# Substitutions in an antibody Fv against a DUF6894 protein

The target was a DUF6894 domain-containing protein from the Rhizobium/Agrobacterium group, possibly one domain of a longer chain.

Target sequence: MEHYFFDLHFGDERVVDEDGVDHFDEGSALYYGQRIADRIGRDTDYRSLKVHVRALDGSVLAIVAASSGRAGEQMALIGR

Starting antibody Fv: VH: EVQLVESGGGLVQPGGSLRLSCAASGFTGNVKQFHWVRQAPGKGLEWVAYISLYWNEIYYADSVKGRFTISADTSKNTAYLQMNSLRAEDTAVYYCARLYLVLKRDDFKLEYKNYWGQGTLVTVSS VL: DIQMTQSPSSLSASVGDRVTITCRASQSILSRLAWYQQKPGKAPKLLIYSASNLQSGVPSRFSGSRSGTDFTLTISSLQPEDFATYYCQQYRFYPLTFGQGTKVEIK

Structure prediction before any mutation:
């Protein structure tokens, strides 16, 4: 169990996840970040949405965007 | 249960200085972002300044740039507005506010949180 | 900077009237618009966020809509407690900006 944060970025706007949430491991957190991106990214006002998955130490583990939901696509974008 | 309480308002002469404080209580953890919004007598609302310690960002309205300085002390959950070179047009009620989006996790919707203090009056007059 | 042009500056209405207040943004703000109510001597109270989302605890007679850069606050049936000043506010870009306000008075 580790504590993770899910910050939202869309254009110049940002939403800080102040509370975070516990996930079993990094893989669980990345999956949850992808769910956020896919659910909120459907809205035309948020189509540029990127979700920054952040560890407790402040490091960004991945940056995920909405998936196409299709064959061969992926996987969250990973950034630093 | 959550509160923002402004203090430090008063009467000051043009060219003078004044320091406002905004004490936050009842929030979980350290408070790292604050807005100041002012309202001149009989006038509308004017956003003044914002600080975020999440990304080390500070923004000011053009009307106060170079004269006002926003800061925050997370160990005290308190924001400050240092106002220098005060002018008559700075006369207003000054509100501290926390205005931010929060992701509601159970339905994946963004909610706009809004918390305002009671305001503190600053009067700049000879 | 984004100018928010709010109209009318004031209006007189009776209890039960349908009231409409508009704001126009000087450039696109998407749906990043809030509506506030303010009564004398009090801090602003959030009514609507994201152009059309009703804040928790706000009566359903309040609604908001967007058409491009034009935004509308509607009170479907004005109540005595609705006599106040209303402000729109864009929150897409800094500096954040408010409309000039609309004072709703009893006729």

Nothing was tested in the laboratory: all structures and effects on binding came from a model. Residues are numbered sequentially along each chain, not by an antibody scheme. The prefixes H: and L: mark the heavy and light chains, and unprefixed residues belong to the target.

## The site

The site combined strands, a helical face and acidic loops. Strand residues Leu8, Phe10 and Val15, helical Ile36 and Ile40, and loop residue Tyr46 offered hydrophobic surface. Around them lay the carboxylates of Glu13, Asp17, Glu18 and Asp45.

In the starting design, CDR-H3 covered much of the hydrophobic surface. H:Leu101 touched Val15, H:Leu103 met Ile36 and Ile40, H:Leu110 lay against Leu8 and Tyr46, and H:Phe108 rested on Tyr32, Arg35, Ile36 and Arg39. In the same loop, H:Arg98 paired with Glu18 and H:Arg105 with Asp17. CDR-H2 reached Arg14, Val16 and Glu18, while the light chain engaged Phe10, Glu13, Asp45 and Tyr46.

## Variant 1: H:Y54R

H:Y54R came out behind the starting design in the prediction. In CDR-H2, H:Tyr54 had packed against Val16 and Glu18 and hydrogen-bonded to Glu18. The arginine kept only the Val16 contact and lay near the target's own Arg54, a like charge. The pose shifted, and H:Arg105 gained a hydrogen bond to the backbone of Asp22. Losing the ring's fit against Glu18 probably contributed, and the tyrosine was retained.

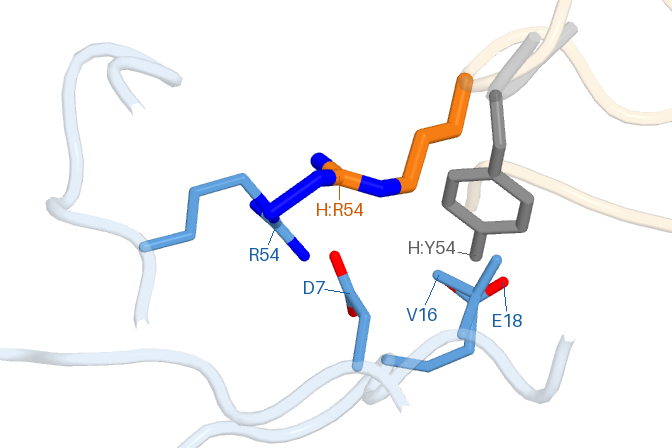
H:Y54R near Asp7, Val16, Glu18 and the target's Arg54, with the old side chain in gray, the new one in orange and target residues in blue. The close-ups each come from a single predicted structure, whose polar contacts are dashed; the text counts only contacts that most of the models share.

## Variant 2: L:R32W

With L:R32W, the antibody was less likely to bind, by the model. L:Arg32 of CDR-L1 had packed against Phe10, Glu13 and Tyr46, formed a salt bridge with Glu13 and hydrogen-bonded to the backbone of Asp45. Tryptophan preserved only the contacts with the aromatic residues. The position appeared to need both parts of arginine, a chain for packing and a charged tip for polar partners, so the starting design stood.

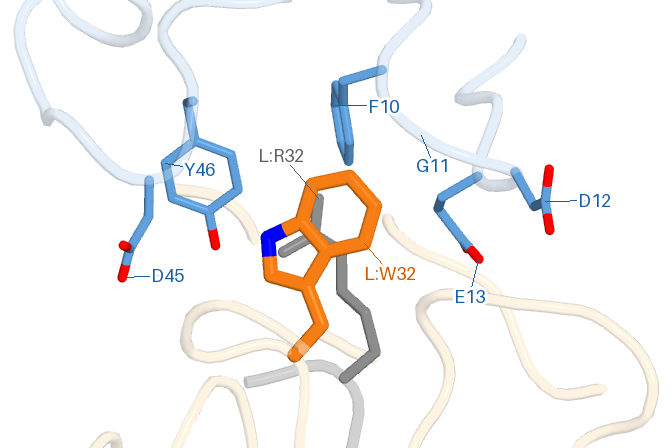
L:R32W with Phe10, Glu13, Asp45 and Tyr46.

## Variant 3: H:L110I

H:L110I produced a large predicted gain. Leucine at this CDR-H3 position had touched Leu8 and Tyr46; isoleucine kept these and also reached Phe10 and Ile40. Elsewhere, H:Leu103 picked up Leu8, and H:Arg105 lost Val21. The two isomers differ in where they branch, so branching nearer the backbone plausibly gave a closer fit between the strands and the helix. This variant became the best design so far.

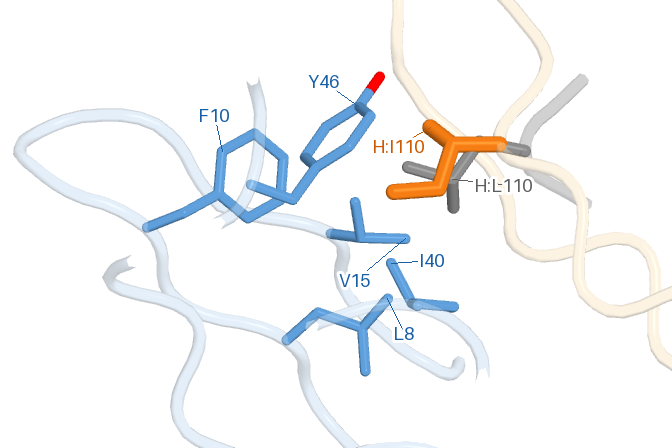
H:L110I among Leu8, Phe10, Val15, Ile40 and Tyr46.

## Variant 4: H:W55Y + L:F93S

The pair H:W55Y + L:F93S gave a predicted loss against the H:L110I design and was dropped. In CDR-H2, tyrosine kept the tryptophan's packing on His9, Arg14 and Val16 and added a hydrogen bond to His9. Neither residue at L:93, in CDR-L3, held a steady contact with the target.

L:Arg92 gained a salt bridge with Glu13, but packing was lost between H:Leu103 and Leu8, H:Ile110 and Phe10, and L:Arg32 and Glu13. Looser packing may have outweighed the new polar contacts, although this variant could not show which substitution was responsible.

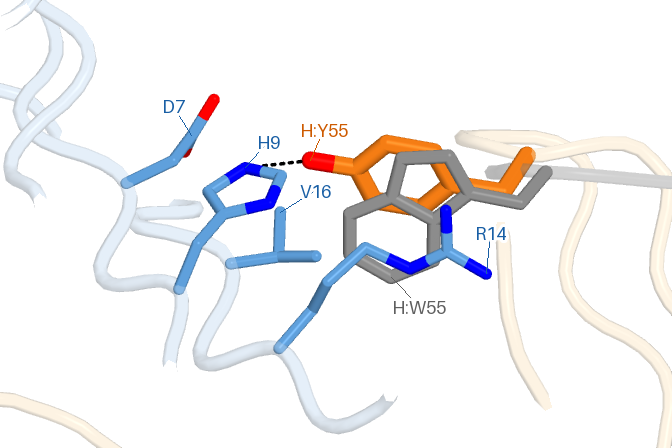
H:W55Y, one substitution of the pair, with Asp7, His9, Arg14 and Val16.

## Variant 5: H:W55Y

On its own, H:W55Y fell behind the best design so far in the prediction. Tyrosine still lay against Arg14 and Val16 but no longer touched His9. H:Leu101 lost Phe10 and H:Leu103 lost Leu8, though H:Arg105 regained Val21. Both variants with this tyrosine had lost some CDR-H3 packing, suggesting that the broader indole helped to seat the antibody on the strands. Tryptophan stayed.

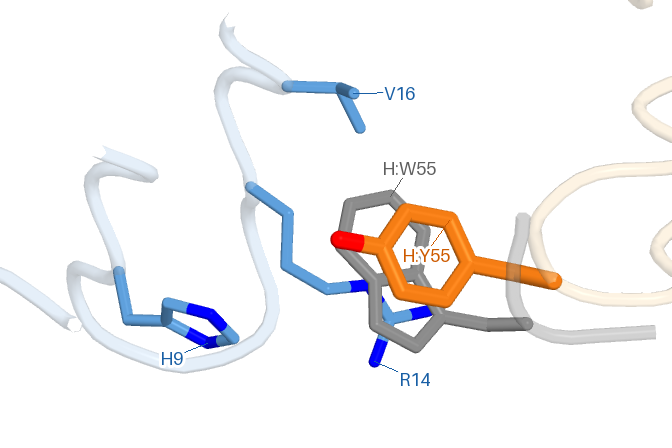
H:W55Y beside His9, Arg14 and Val16.

## Variant 6: H:Y54R

Made in the H:L110I background, H:Y54R was a predicted loss and was not kept. This time the arginine formed a salt bridge with Glu18 while still touching Val16. It nevertheless lacked the tyrosine's packing on Glu18, and H:Trp55 lost His9, H:Leu101 lost Phe10 and L:Arg32 lost its packing on Glu13. A complementary charge apparently could not replace the fit of the ring.

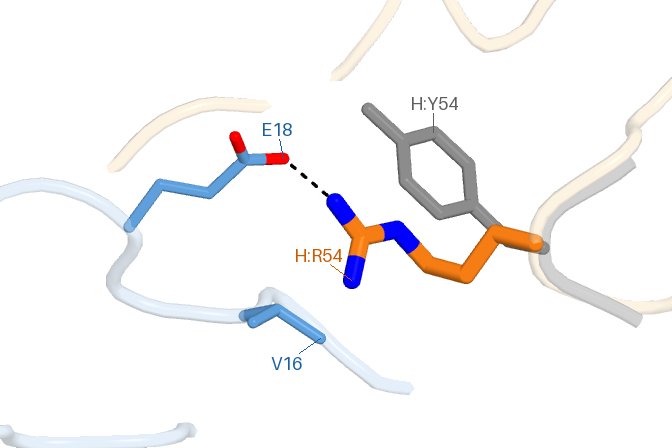
H:Y54R with Val16 and Glu18, the old binder laid onto the new pose.

## Variant 7: H:Y100R

H:Y100R left the predicted binding about level with the best design so far. H:Tyr100 of CDR-H3 had made no lasting contact, whereas arginine packed against Glu18 and formed a salt bridge with it. The added contacts did not explain the flat result. Possibly Glu18, already engaged by H:Tyr54 and H:Arg98, had little more to offer another positive charge. The substitution was not carried forward.

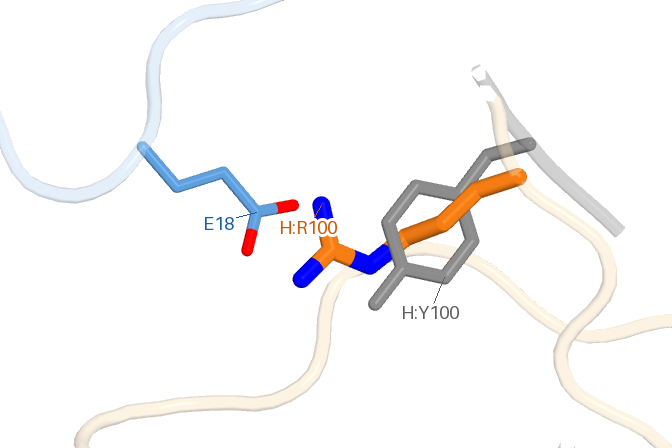
H:Y100R beside Glu18.

## Variant 8: H:I110V

Shortening the side chain through H:I110V made binding less likely, by the model. Isoleucine had packed against Leu8, Phe10, Ile40 and Tyr46, but valine only grazed Leu8, Ile40 and Tyr46 and missed Phe10. H:Arg105 gained contacts with Val21 and Tyr32, evidently without making up the difference. Valine branches like isoleucine but is one carbon shorter, so the position seemed to need reach as well as shape. Isoleucine remained.

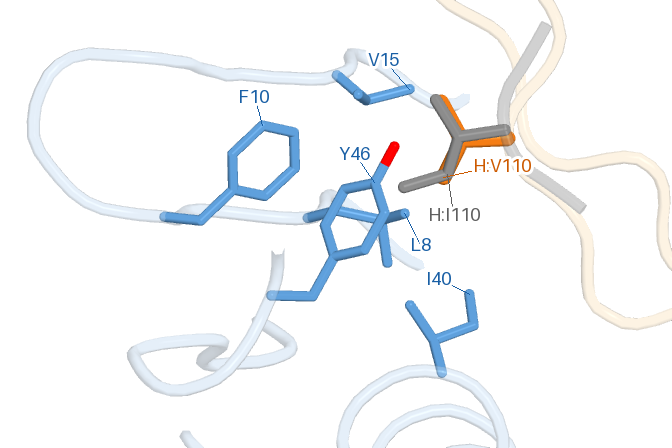
H:I110V among Leu8, Phe10, Val15, Ile40 and Tyr46.

## Variant 9: H:R105H

H:R105H came out ahead of the H:L110I design in the prediction. The arginine, in CDR-H3, had offered a salt bridge to Asp17. Histidine instead packed against Phe6, Asp17 and Val21 and hydrogen-bonded to Asp17 and Tyr32, while L:Arg92 came to rest on Glu13. A compact ring able to donate and accept hydrogen bonds probably suited this partly polar, partly hydrophobic spot better than a long, flexible cation. The best design so far now carried H:L110I + H:R105H.

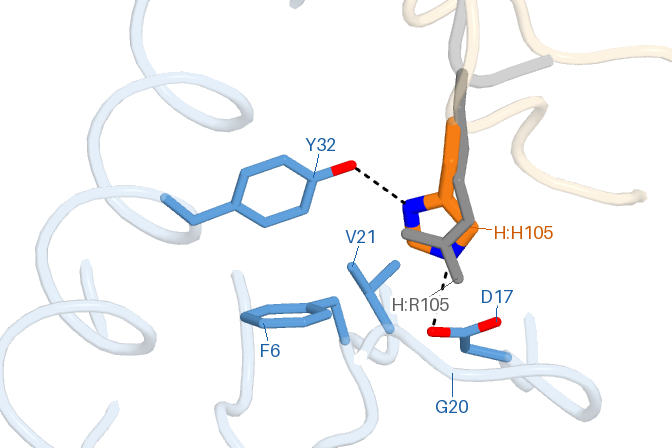
H:R105H with Phe6, Asp17, Val21 and Tyr32.

## Variant 10: H:L103F + L:R92N

A predicted loss followed from H:L103F + L:R92N. In CDR-H3, phenylalanine kept the leucine's contacts with Leu8 and Ile36 and added Ile40. In CDR-L3, asparagine gave up the arginine's contact with Glu13.

H:Met101 was not involved in this design; its position still held leucine, which gained a contact with Glu13, while H:His105 gained packing on Tyr32. However, H:Arg98 lost its salt bridge to Glu18, H:Tyr54 its packing on Glu18, and L:Arg32 its packing on Glu13. A weaker hold on these glutamates may explain the result, but neither substitution could be singled out. Both were discarded.

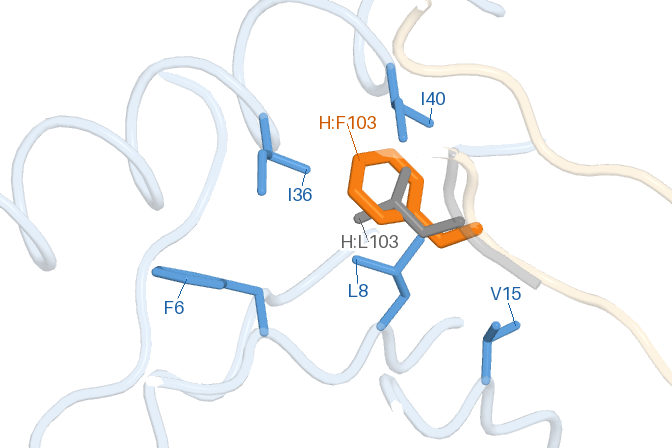
H:L103F, one substitution of the pair, with Phe6, Leu8, Val15, Ile36 and Ile40.

## Variant 11: H:Y54R

In the design carrying H:His105, H:Y54R lowered the modelled likelihood of binding. Arginine touched Val16 and formed a salt bridge with Glu18, but H:Arg98 lost its own bridge to that residue. H:Ile110 also lost Phe10, and L:Arg32 its packing on Glu13. In all three backgrounds the tyrosine's packing on Glu18 had disappeared, making that a likelier common cause than any particular charge interaction. Tyrosine was kept.

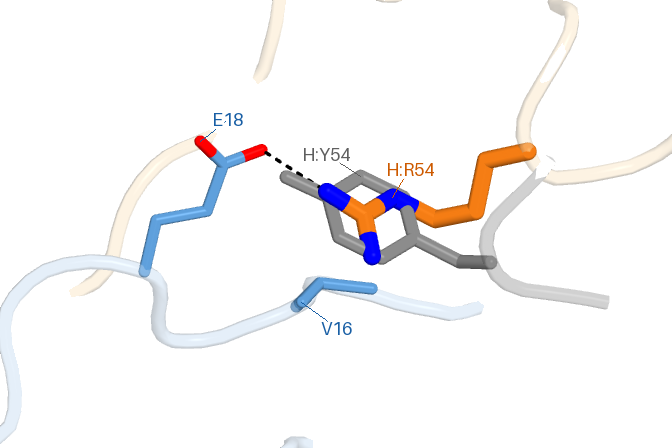
H:Y54R beside Val16 and Glu18.

## Variant 12: H:H105W + L:R92L

H:H105W + L:R92L finished far behind the best design so far in the prediction. The model could not place the antibody reliably, so no new contacts could be interpreted. Tryptophan may have been too bulky for the histidine's place among Phe6, Asp17, Val21 and Tyr32, and leucine removed a positive charge beside Glu13. Either or both could have mattered, and neither was adopted.

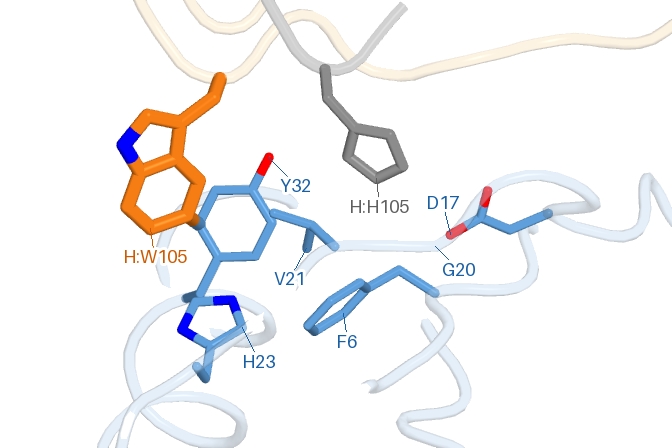
H:H105W, one substitution of the pair, with Phe6, Asp17, Val21, His23 and Tyr32.

## Variant 13: L:L30D

By the model, L:L30D was about as likely to bind as the best design so far. Aspartate at this CDR-L1 position kept the leucine's contact with Asp45 but brought a negative charge close to both Asp45 and Glu13. Meanwhile, L:Arg92 gained a salt bridge with Asp12. The effects may have offset each other, or nearby arginines may have softened the repulsion. Leucine stayed in place.

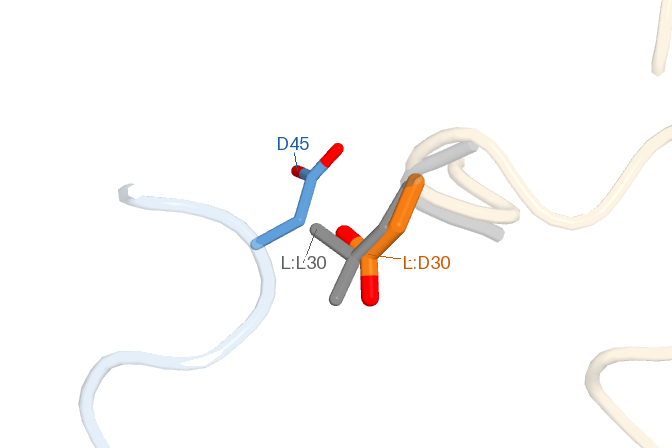
L:L30D beside Asp45.

## Variant 14: H:G29H + H:L101M

Together, H:G29H + H:L101M yielded a predicted gain. H:Gly29 of CDR-H1 had had no stable contact, whereas histidine packed against Glu18 and hydrogen-bonded to its backbone and to Asp19. In CDR-H3, methionine kept the leucine's contact with Val15 and reached Phe10, which H:Ile110 ceased to touch.

Histidine plausibly extended the interface along the acidic loop, and flexible methionine may have fitted the strand surface more closely. Neither was tried alone, so the credit belonged to the pair, which joined the best design so far.

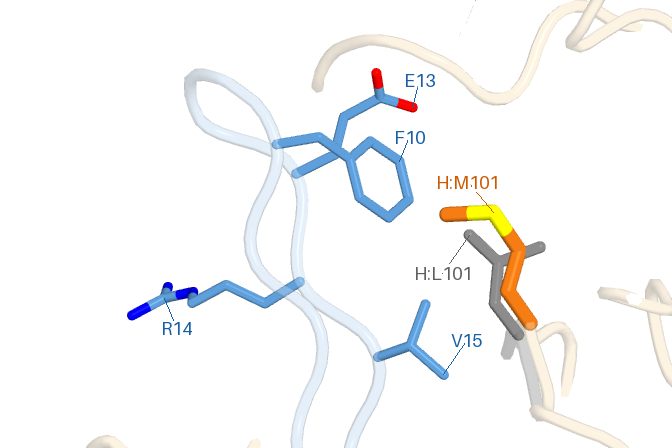
H:L101M, one substitution of the pair, with Phe10, Glu13, Arg14 and Val15.

## Variant 15: H:L103E

H:L103E came out behind in the prediction and was set aside. Leucine had packed against Leu8 and Ile36; glutamate kept only Leu8 and placed its charge near Asp17. H:His105 lost its packing on Asp17 and L:Arg92 its packing on Glu13, although H:Ile110 regained Phe10. A carboxylate was probably costly here, both because hydrophobic neighbors could not replace its water and because Asp17 repelled it.

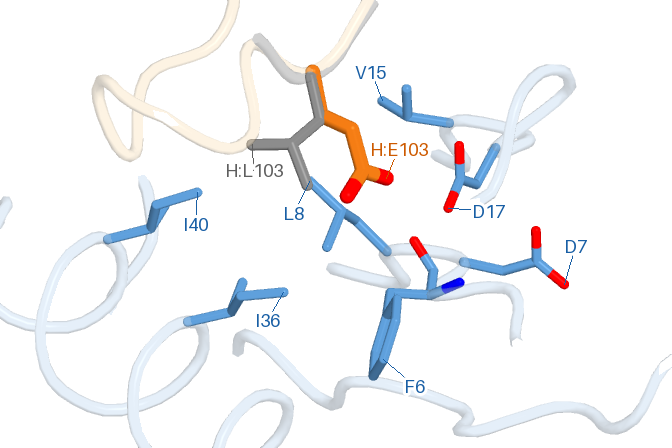
H:L103E with Phe6, Leu8, Val15, Asp17, Ile36 and Ile40.

## The final design

The best design overall was variant 14, carrying H:G29H + H:L101M + H:R105H + H:L110I with an unchanged light chain. It came out far ahead of the starting design in the prediction, and its interface was modelled with confidence.

Final sequences: VH: EVQLVESGGGLVQPGGSLRLSCAASGFTHNVKQFHWVRQAPGKGLEWVAYISLYWNEIYYADSVKGRFTISADTSKNTAYLQMNSLRAEDTAVYYCARLYMVLKHDDFKIEYKNYWGQGTLVTVSS VL: DIQMTQSPSSLSASVGDRVTITCRASQSILSRLAWYQQKPGKAPKLLIYSASNLQSGVPSRFSGSRSGTDFTLTISSLQPEDFATYYCQQYRFYPLTFGQGTKVEIK

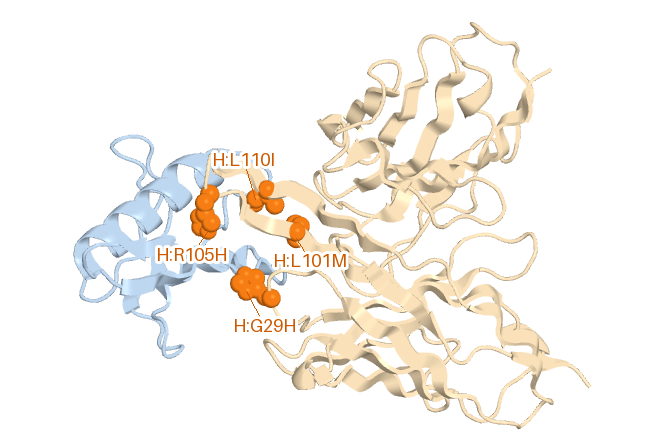
The final complex, with the target in pale blue, the binder in pale orange and the side chains that differ from the start as orange spheres.

## What this target wants from a binder

The predictions favored closely fitted hydrophobic side chains in CDR-H3. Isoleucine at H:110, against Leu8, Ile40 and Tyr46, was preferred to leucine or valine. H:Leu103 covered Leu8 and Ile36, and H:Phe108, never varied, lay along the helix. H:Met101 met Phe10 and Val15, though its predicted benefit was seen only together with H:His29.

Around this center, the model favored side chains that combined packing with polar bonding: histidine at H:105 for Asp17 and Tyr32, tyrosine at H:54 for Glu18, and arginine at L:32 for Glu13 and the Asp45 backbone. It also preferred tryptophan to tyrosine at H:55, over Arg14 and Val16. The final interface included salt bridges from H:Glu57 to Arg14, H:Arg98 to Glu18, L:Arg66 to Asp45 and L:Arg92 to Glu13, although none was tested in isolation.

The predictions argued against shortening H:Ile110, putting an acid at H:103, removing the charge at L:32, or combining tryptophan at H:105 with leucine at L:92. Nor did they reward simply adding arginine near Glu18, which was neutral at H:100 and a predicted loss at H:54. Even beside these acidic loops, they favored a side chain that fitted the surface over one that merely carried the opposite charge.